Engineer: The target is a cupin from Streptomyces.

Target sequence: MSGAPVSETLIAWSQGKLAEIPAGVQWDVVQMERRRGWRTVTALRTAGATIGPVLHSESHIEVLVPLGSAADWDQDGATVLGPGEALLVPHPAVIAPHTQNARSWIVAPKGAVFTDGAALYEAYAAAGANMSMGGTR

Starting binder sequence: SSESEKLLEEIYKSPTYKKAVEKYKNAKTEDEVLDALEANMEAGHFIRKEFEKKGLDKSPGFKKVMDELTKHINELTPLNVELDKANQ

The two are predicted to dock like this:
Amino acid sequence: MSGAPVSETLIAWSQGKLAEIPAGVQWDVVQMERRRGWRTVTALRTAGATIGPVLHSESHIEVLVPLGSAADWDQDGATVLGPGEALLVPHPAVIAPHTQNARSWIVAPKGAVFTDGAALYEAYAAAGANMSMGGTR
Amino acid sequence: SSESEKLLEEIYKSPTYKKAVEKYKNAKTEDEVLDALEANMEAGHFIRKEFEKKGLDKSPGFKKVMDELTKHINELTPLNVELDKANQ
Repeated sequence: MSGAPVSETLIAWSQGKLAEIPAGVQWDVVQMERRRGWRTVTALRTAGATIGPVLHSESHIEVLVPLGSAADWDQDGATVLGPGEALLVPHPAVIAPHTQNARSWIVAPKGAVFTDGAALYEAYAAAGANMSMGGTR
Repeated sequence: SSESEKLLEEIYKSPTYKKAVEKYKNAKTEDEVLDALEANMEAGHFIRKEFEKKGLDKSPGFKKVMDELTKHINELTPLNVELDKANQ
């Protein structure tokens, strides 16, 4: 699932702790402010898009995307986590509203299903345009 | 047990739980749905902490209220089976 040693990840979860998983090794992370994140993910679902793992935390909604899929991301209010950064994740069974250290999966990891970064980008941009302008041409 | 039921009754009276239910019941606009989603996430976190403090985080009362919040979230967001039913 990640670049972290599998044994360290499993040990952390067996102890009821969050696992620290490096970004930019197996997948990238798009980290969004929570309100816009909800709008973004909901819009993708309404459009019938494939949705992969979505994490809810105290500060953000984080979406896992295929490695490199968000390479051209340049939207304000979102951060792409890549090499040198890490994500703290609970066990995949910790599904909202259940939490572990204030983190929970809105959409749990299931095999190789991921949200496409380009589709996410378009949904995130649309969500922001609706929130910031009032009138759209 | 009796302690789980007592804590559940305290949770039902808490501002955090009441806000989650009220927002869920009254959500109509997209902004209200987002407010309700966040309120129910906050309630889940709060309730887990309260039950953990007493060692009751596997008790019937905990399960009951968390199942209620799960229903709220599933109904508020089209990320689950509920959306599939509505689209058929």

Analyst: All structures and outcomes here are computed predictions, with no experimental confirmation.

Engineer: What happens with binder Glu38 to Asp together with Leu69 to Gln?

Analyst: Glu38 forms a salt bridge with target Arg34 and hydrogen bonds with Trp38 and His56, while Leu69 rests against target Pro97. The pair is computed to be unfavorable, so the starting design stays as the reference. Asp38 pairs with target Arg34 and Arg35 and still bonds to Trp38, but loses the His56 bond and the packing against Arg34 and Trp38. Gln69 still meets Pro97. Aspartate's shorter reach may be responsible, though neither substitution is isolated.

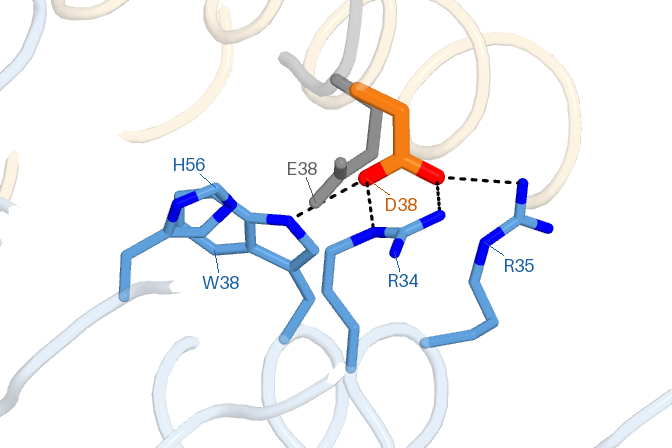
Binder Glu38 to Asp, with the old side chain gray, the new one orange, and target Arg34, Arg35, Trp38 and His56 blue. Throughout, dashed lines are the polar contacts of just the one model drawn; only those that persist from model to model count as bonds in the text.

Engineer: And binder Asp35 to Glu?

Analyst: Asp35 makes a salt bridge with target Arg35. Predicted binding is essentially unchanged, and the reference stays. Glu35 only grazes that arginine, and binder Asp31 loses its backbone hydrogen bond to it, so both interactions seem dispensable.

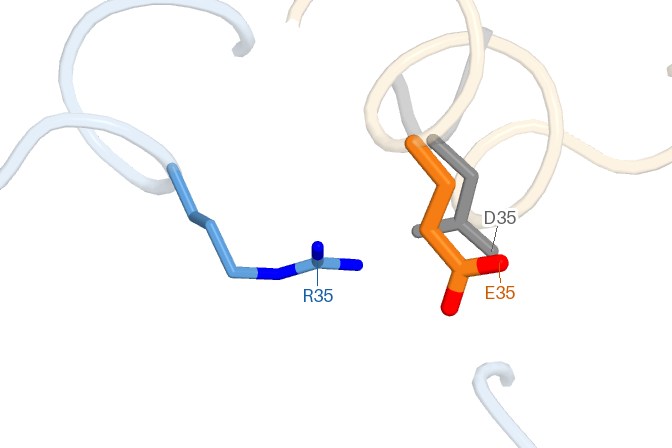
Binder Asp35 to Glu, beside target Arg35.

Engineer: What about Ile73 to Leu with Asp84 to Phe, in the binder's fourth helix?

Analyst: Ile73 lies against Pro97 in a target loop, and Asp84 has no stable partner. This mutant is predicted to boost binding and becomes the reference. Leu73 covers target Ala96 as well as Pro97, and binder Thr70 also reaches Pro97. Phe84 makes no lasting contact in this model. Leucine's different branching may fit the nonpolar loop better, but the credit belongs to the pair.

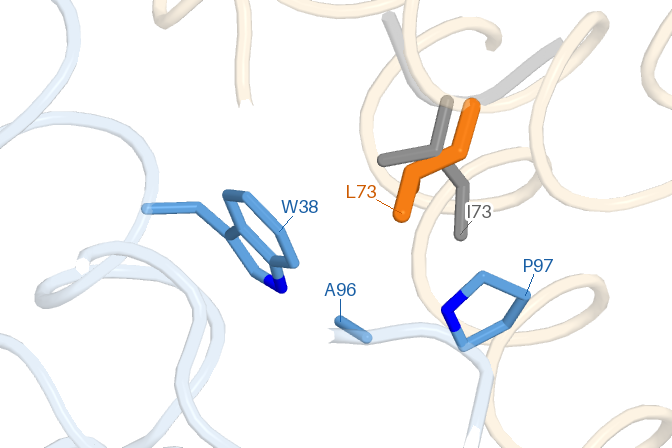
Binder Ile73 to Leu, with target Trp38, Ala96 and Pro97.

Engineer: How does binder Leu37 to Met with His45 to Glu fare?

Analyst: Leu37 sits against target Trp38, while His45 hydrogen bonds to target Thr99 and touches Ala102. The calculation is indifferent, so neither is kept. Met37 preserves the tryptophan contact, plausibly because it is flexible and nonpolar. Glu45 retains the Thr99 bond and adds one to the Ala102 backbone, without evident benefit.

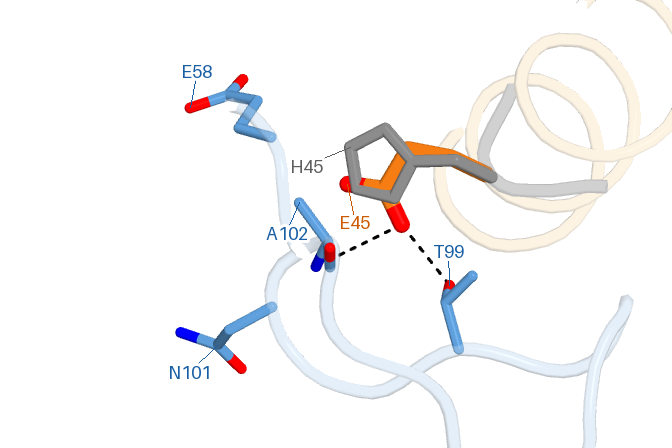
Binder His45 to Glu, with target Glu58, Thr99, Asn101 and Ala102.

Engineer: What does binder Val81 to Phe do?

Analyst: Val81, in the fourth helix, has no persistent target contact. The substitution is computed to be neutral and is left out. The ring finds no partner either, which probably explains the result.

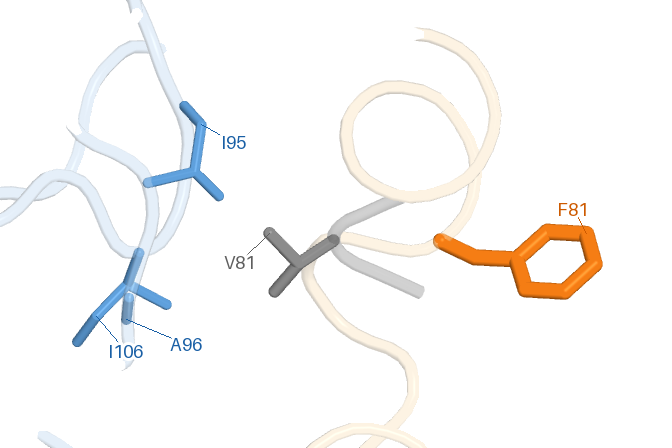
Binder Val81 to Phe, with target Ile95, Ala96 and Ile106.

Engineer: And binder Leu69 to Arg?

Analyst: In this reference, Leu69 only brushes target Pro97. Predicted binding holds level, and leucine stays. Arginine touches the proline just as lightly, while binder Met41 gains contact with target Trp38. Position 69 seems peripheral enough to accept a charge.

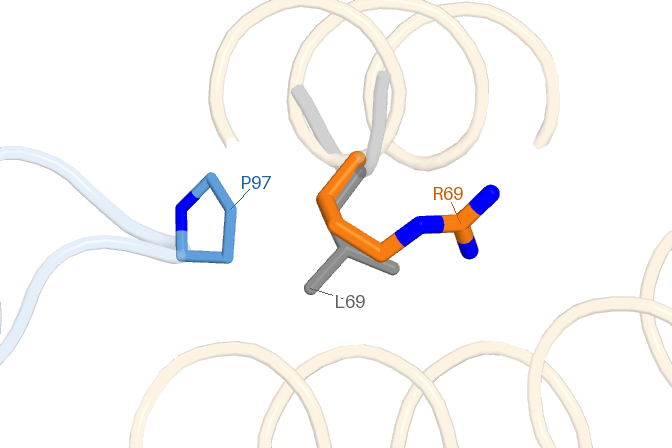
Binder Leu69 to Arg, near target Pro97.

Engineer: What comes of binder Leu37 to His with Glu38 to Tyr?

Analyst: Both original residues press against target Trp38, and Glu38 makes polar links to Arg34, Trp38 and His56. The mutant is strongly disfavored by the calculation and is dropped. The binder shifts position. His37 still meets Trp38, and Tyr38 touches Arg34 and His56 and bonds to the Arg34 backbone, but the salt bridge and the original hydrogen bonds are gone. Losing that network probably hurts, as may a polar ring at 37.

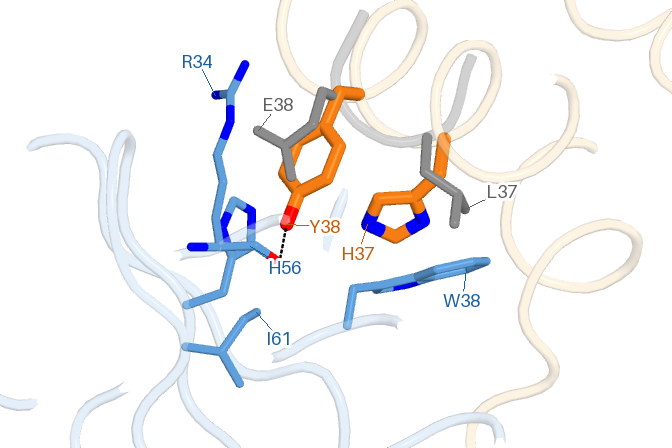
Binder Leu37 to His and Glu38 to Tyr, with target Arg34, Trp38, His56 and Ile61.

Engineer: How about binder His45 to Tyr?

Analyst: His45 bonds to target Thr99 and lies against Ala102. Computed binding hardly moves, so the reference stands. Tyr45 touches both without the hydrogen bond, suggesting that the bond is optional. Binder Phe84 also picks up target Ile95.

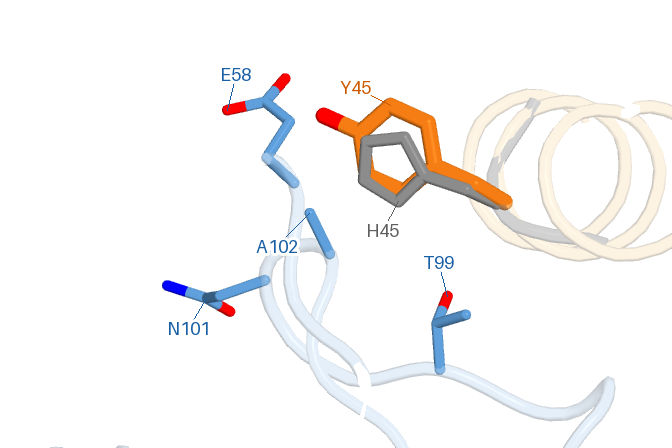
Binder His45 to Tyr, with target Glu58, Thr99, Asn101 and Ala102.

Engineer: And binder Asp31 to Gln with Gln88 to Tyr?

Analyst: Asp31 forms salt bridges with target Arg35 and Arg39, and the terminal Gln88 skims target Lys110. The pair is predicted to make little difference and is not adopted. Gln31 keeps only a faint contact with Arg35, and Tyr88 has no regular partner. Those salt bridges may add little because water competes for the charges.

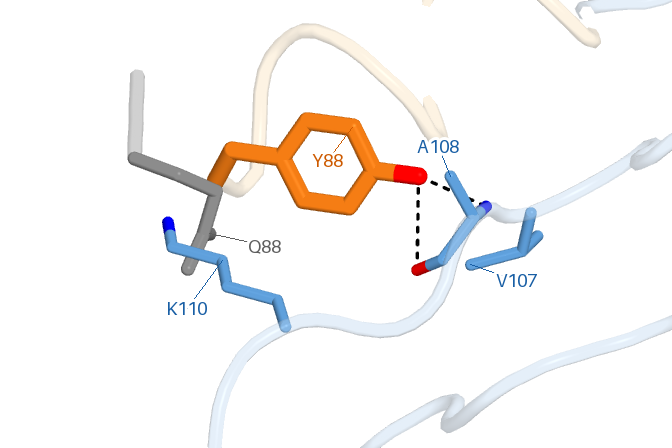
Binder Gln88 to Tyr, with target Val107, Ala108 and Lys110.

Engineer: What about binder Leu37 to Lys and Glu38 to Lys?

Analyst: Leu37 leans on target Trp38, and Glu38 engages target Arg34, Trp38 and His56. This mutant is predicted to diminish binding sharply and is discarded. The binder cannot be placed reliably, so its new contacts are unknown. Repulsion from the arginine-rich target helix is a plausible cause, although the two lysines cannot be judged separately.

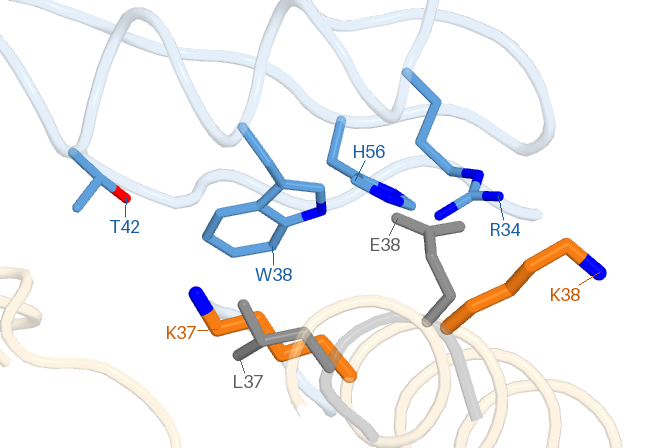
Binder Leu37 to Lys and Glu38 to Lys, with target Arg34, Trp38, Thr42 and His56.

Engineer: How does binder Asp35 to Ala with Leu37 to Gln compare?

Analyst: Asp35 pairs with target Arg35, and Leu37 contacts target Trp38. The combination is computed to be unfavorable, leaving the reference in place. Ala35 loses the salt bridge, while Gln37 stays against the tryptophan. Since glutamate at 35 gives up that bridge harmlessly, a polar amide against the indole ring is the likelier cause, though this remains an inference.

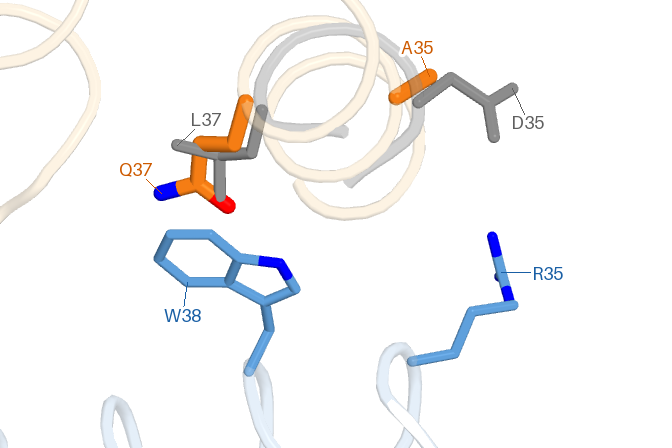
Binder Asp35 to Ala and Leu37 to Gln, with target Arg35 and Trp38.

Engineer: And binder Arg48 to Gln?

Analyst: Here Arg48 lightly touches target Thr99 and Gln100. The calculation shows no clear preference, so arginine remains. Gln48 hydrogen bonds to the Thr99 backbone, while binder Met41 and Thr70 lose contact with target Pro97. The gain and losses may cancel.

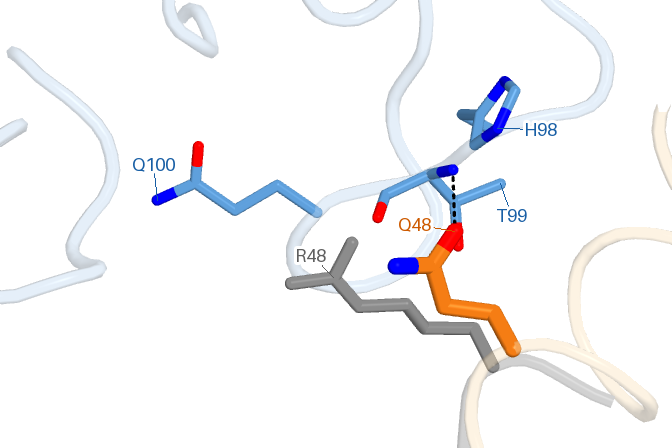
Binder Arg48 to Gln, with target His98, Thr99 and Gln100.

Engineer: What does binder Glu30 to Met do?

Analyst: Glu30, in the third helix, forms a salt bridge with target Arg39. The substitution is favored by the calculation and joins Leu73 and Phe84 in the reference. Met30 lies against Arg39, and the binder repositions: its Thr77 meets target Arg45 and its Asn80 hydrogen bonds to target Thr42, while its Met41 leaves Pro97. Arginine's hydrocarbon stem can support nonpolar packing, so the benefit may come from that, from the new seating of the fourth helix, or from both.

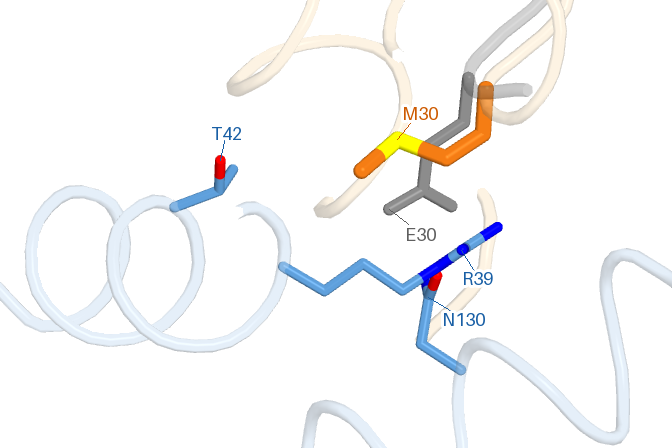
Binder Glu30 to Met, with target Arg39, Thr42 and Asn130.

Engineer: And binder Leu37 to Phe?

Analyst: Leu37 still rests on target Trp38. Phenylalanine is computed to be highly unfavorable and is not kept. It reaches target Ile106 as well as Trp38, but the binder moves, losing the Thr77 contact with Arg45, the Asn80 bond to Thr42 and the Asp31 backbone bond to Arg35. The rigid ring seems too bulky here, gaining a local contact at the expense of others.

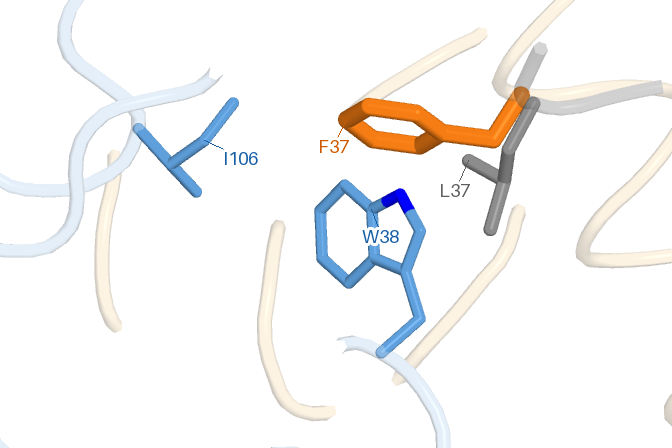
Binder Leu37 to Phe, with target Trp38 and Ile106.

Engineer: What happens with binder Glu32 to Asp and His45 to Asn?

Analyst: Glu32 has no consistent partner, and His45 contacts target Thr99 and Ala102. Predicted binding stays about the same, and neither is carried forward. Asp32 remains unengaged. Asn45 bonds to Thr99 and the Ala102 backbone, so a small amide apparently stands in for histidine.

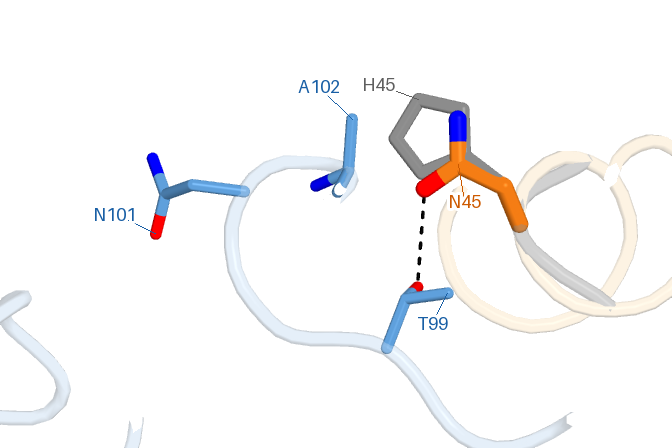
Binder His45 to Asn, with target Thr99, Asn101 and Ala102.

Engineer: How about binder Met41 to Thr with Arg48 to His?

Analyst: Met41 spans target His56 and Ala96, and Arg48 now hydrogen bonds to the backbone of target Thr99. The pair is predicted to diminish binding greatly, so the reference holds. Thr41 reaches only His56, and His48 scarcely meets Thr99. Binder Glu38 also loses its packing against Arg34, and Leu73 its contact with Pro97. Short, branched threonine may leave a gap, though histidine could share the cost.

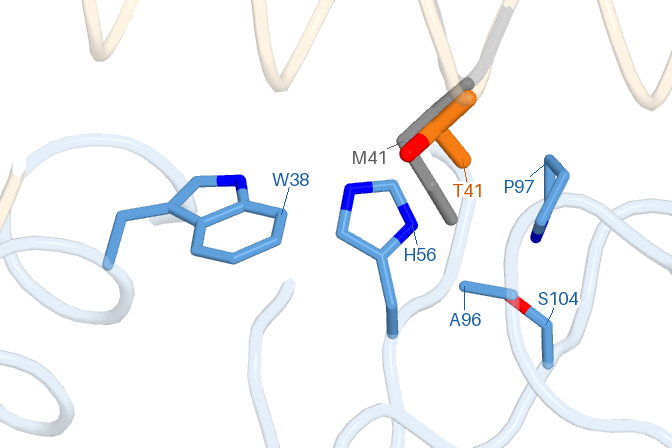
Binder Met41 to Thr, with target Trp38, His56, Ala96, Pro97 and Ser104.

Engineer: And binder His45 to Asp with Val81 to Thr?

Analyst: His45 meets target Thr99 and Ala102, and Val81 now sits against target Arg45. The mutant is computed to be neutral and is set aside. Asp45 bonds to Thr99 and the Ala102 backbone, while Thr81 just brushes target Thr42 and Thr46. Both positions appear tolerant.

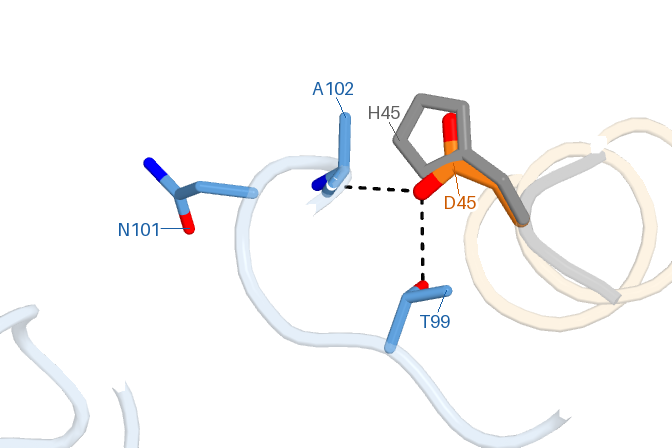
Binder His45 to Asp, with target Thr99, Asn101 and Ala102.

Engineer: What about binder Arg48 to His alone?

Analyst: Arg48 bonds to the backbone of target Thr99. Histidine is disfavored by the calculation, so arginine stays. His48 keeps that bond, and binder Phe84 loses target Ala126; the local contacts do not explain the decline. The penalty is smaller than when Met41 to Thr accompanies it, suggesting that threonine carries its own cost.

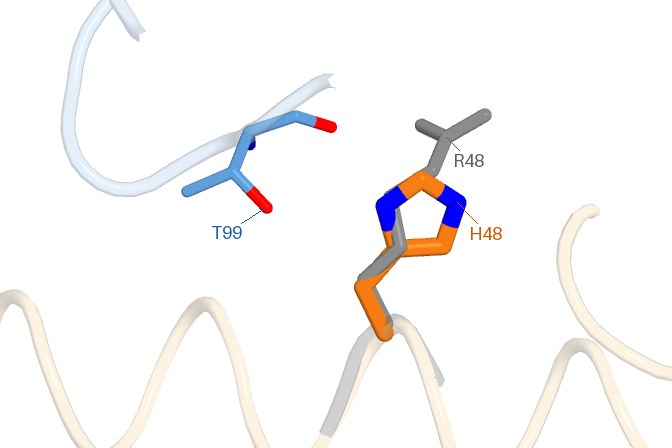
Binder Arg48 to His, beside target Thr99.

Engineer: How does binder Leu34 to Glu with Met66 to Tyr fare?

Analyst: Leu34 nestles among target Arg35, Trp38 and Arg39, and Met66 covers target Pro97 and His98. Predicted binding is much the same, and the reference is retained. Both new side chains keep those contacts, and Glu34 adds salt bridges to the two arginines. Binder Phe84 gains target Arg39, but His45 loses its bond to target Thr99 and Phe62 leaves target His98, possibly offsetting the gains.

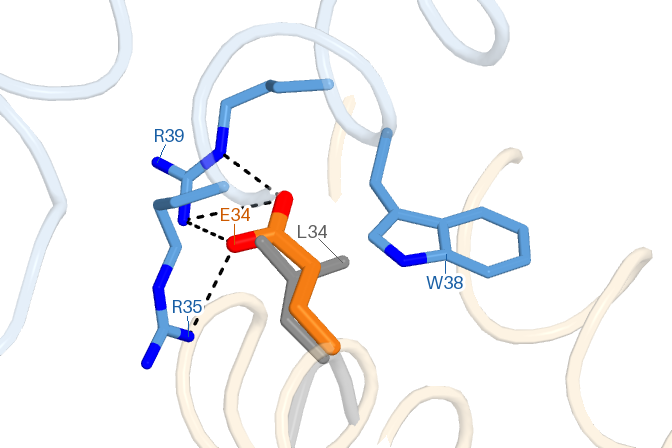
Binder Leu34 to Glu, with target Arg35, Trp38 and Arg39.

Engineer: Which design is best overall?

Analyst: The one carrying Glu30 to Met, Ile73 to Leu and Asp84 to Phe. It is computed to be far more favorable than the start, with a confidently modelled interface.

Its sequence is: SSESEKLLEEIYKSPTYKKAVEKYKNAKTMDEVLDALEANMEAGHFIRKEFEKKGLDKSPGFKKVMDELTKHLNELTPLNVELFKANQ

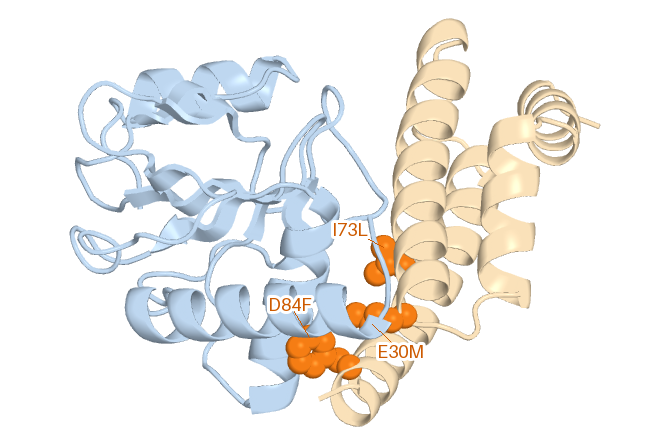
The whole final complex, with the target pale blue, the binder pale orange and the substituted Met30, Leu73 and Phe84 side chains as orange spheres.

Engineer: What does this target want from a binder?

Analyst: The predictions favor a close fit between the binder's third helix and the patch around target Trp38. That means leucine or similarly flexible, nonpolar methionine at 37, glutamate at 38 to link target Arg34, Trp38 and His56, and methionine at 41 to span His56 and Ala96. The evidence for 38 and 41 comes from paired substitutions. Methionine is preferred to glutamate at 30, against target Arg39, and arginine or glutamine suits 48.

In the favored design's fourth helix, Phe62, Met66 and Leu73 cover the target loop from Ala96 to His98, while Phe84 ends up against target Thr42, Ala43, Thr46, Ala126 and Asn130. Binder position 45 accepts varied side chains, and the salt bridges from 31 and 35 appear individually expendable.

The predictions argue against phenylalanine at 37 and histidine at 48. With less certainty about the individual substitution, they also disfavor polar or positive residues at 37, a shorter, aromatic or positive residue at 38, and threonine at 41.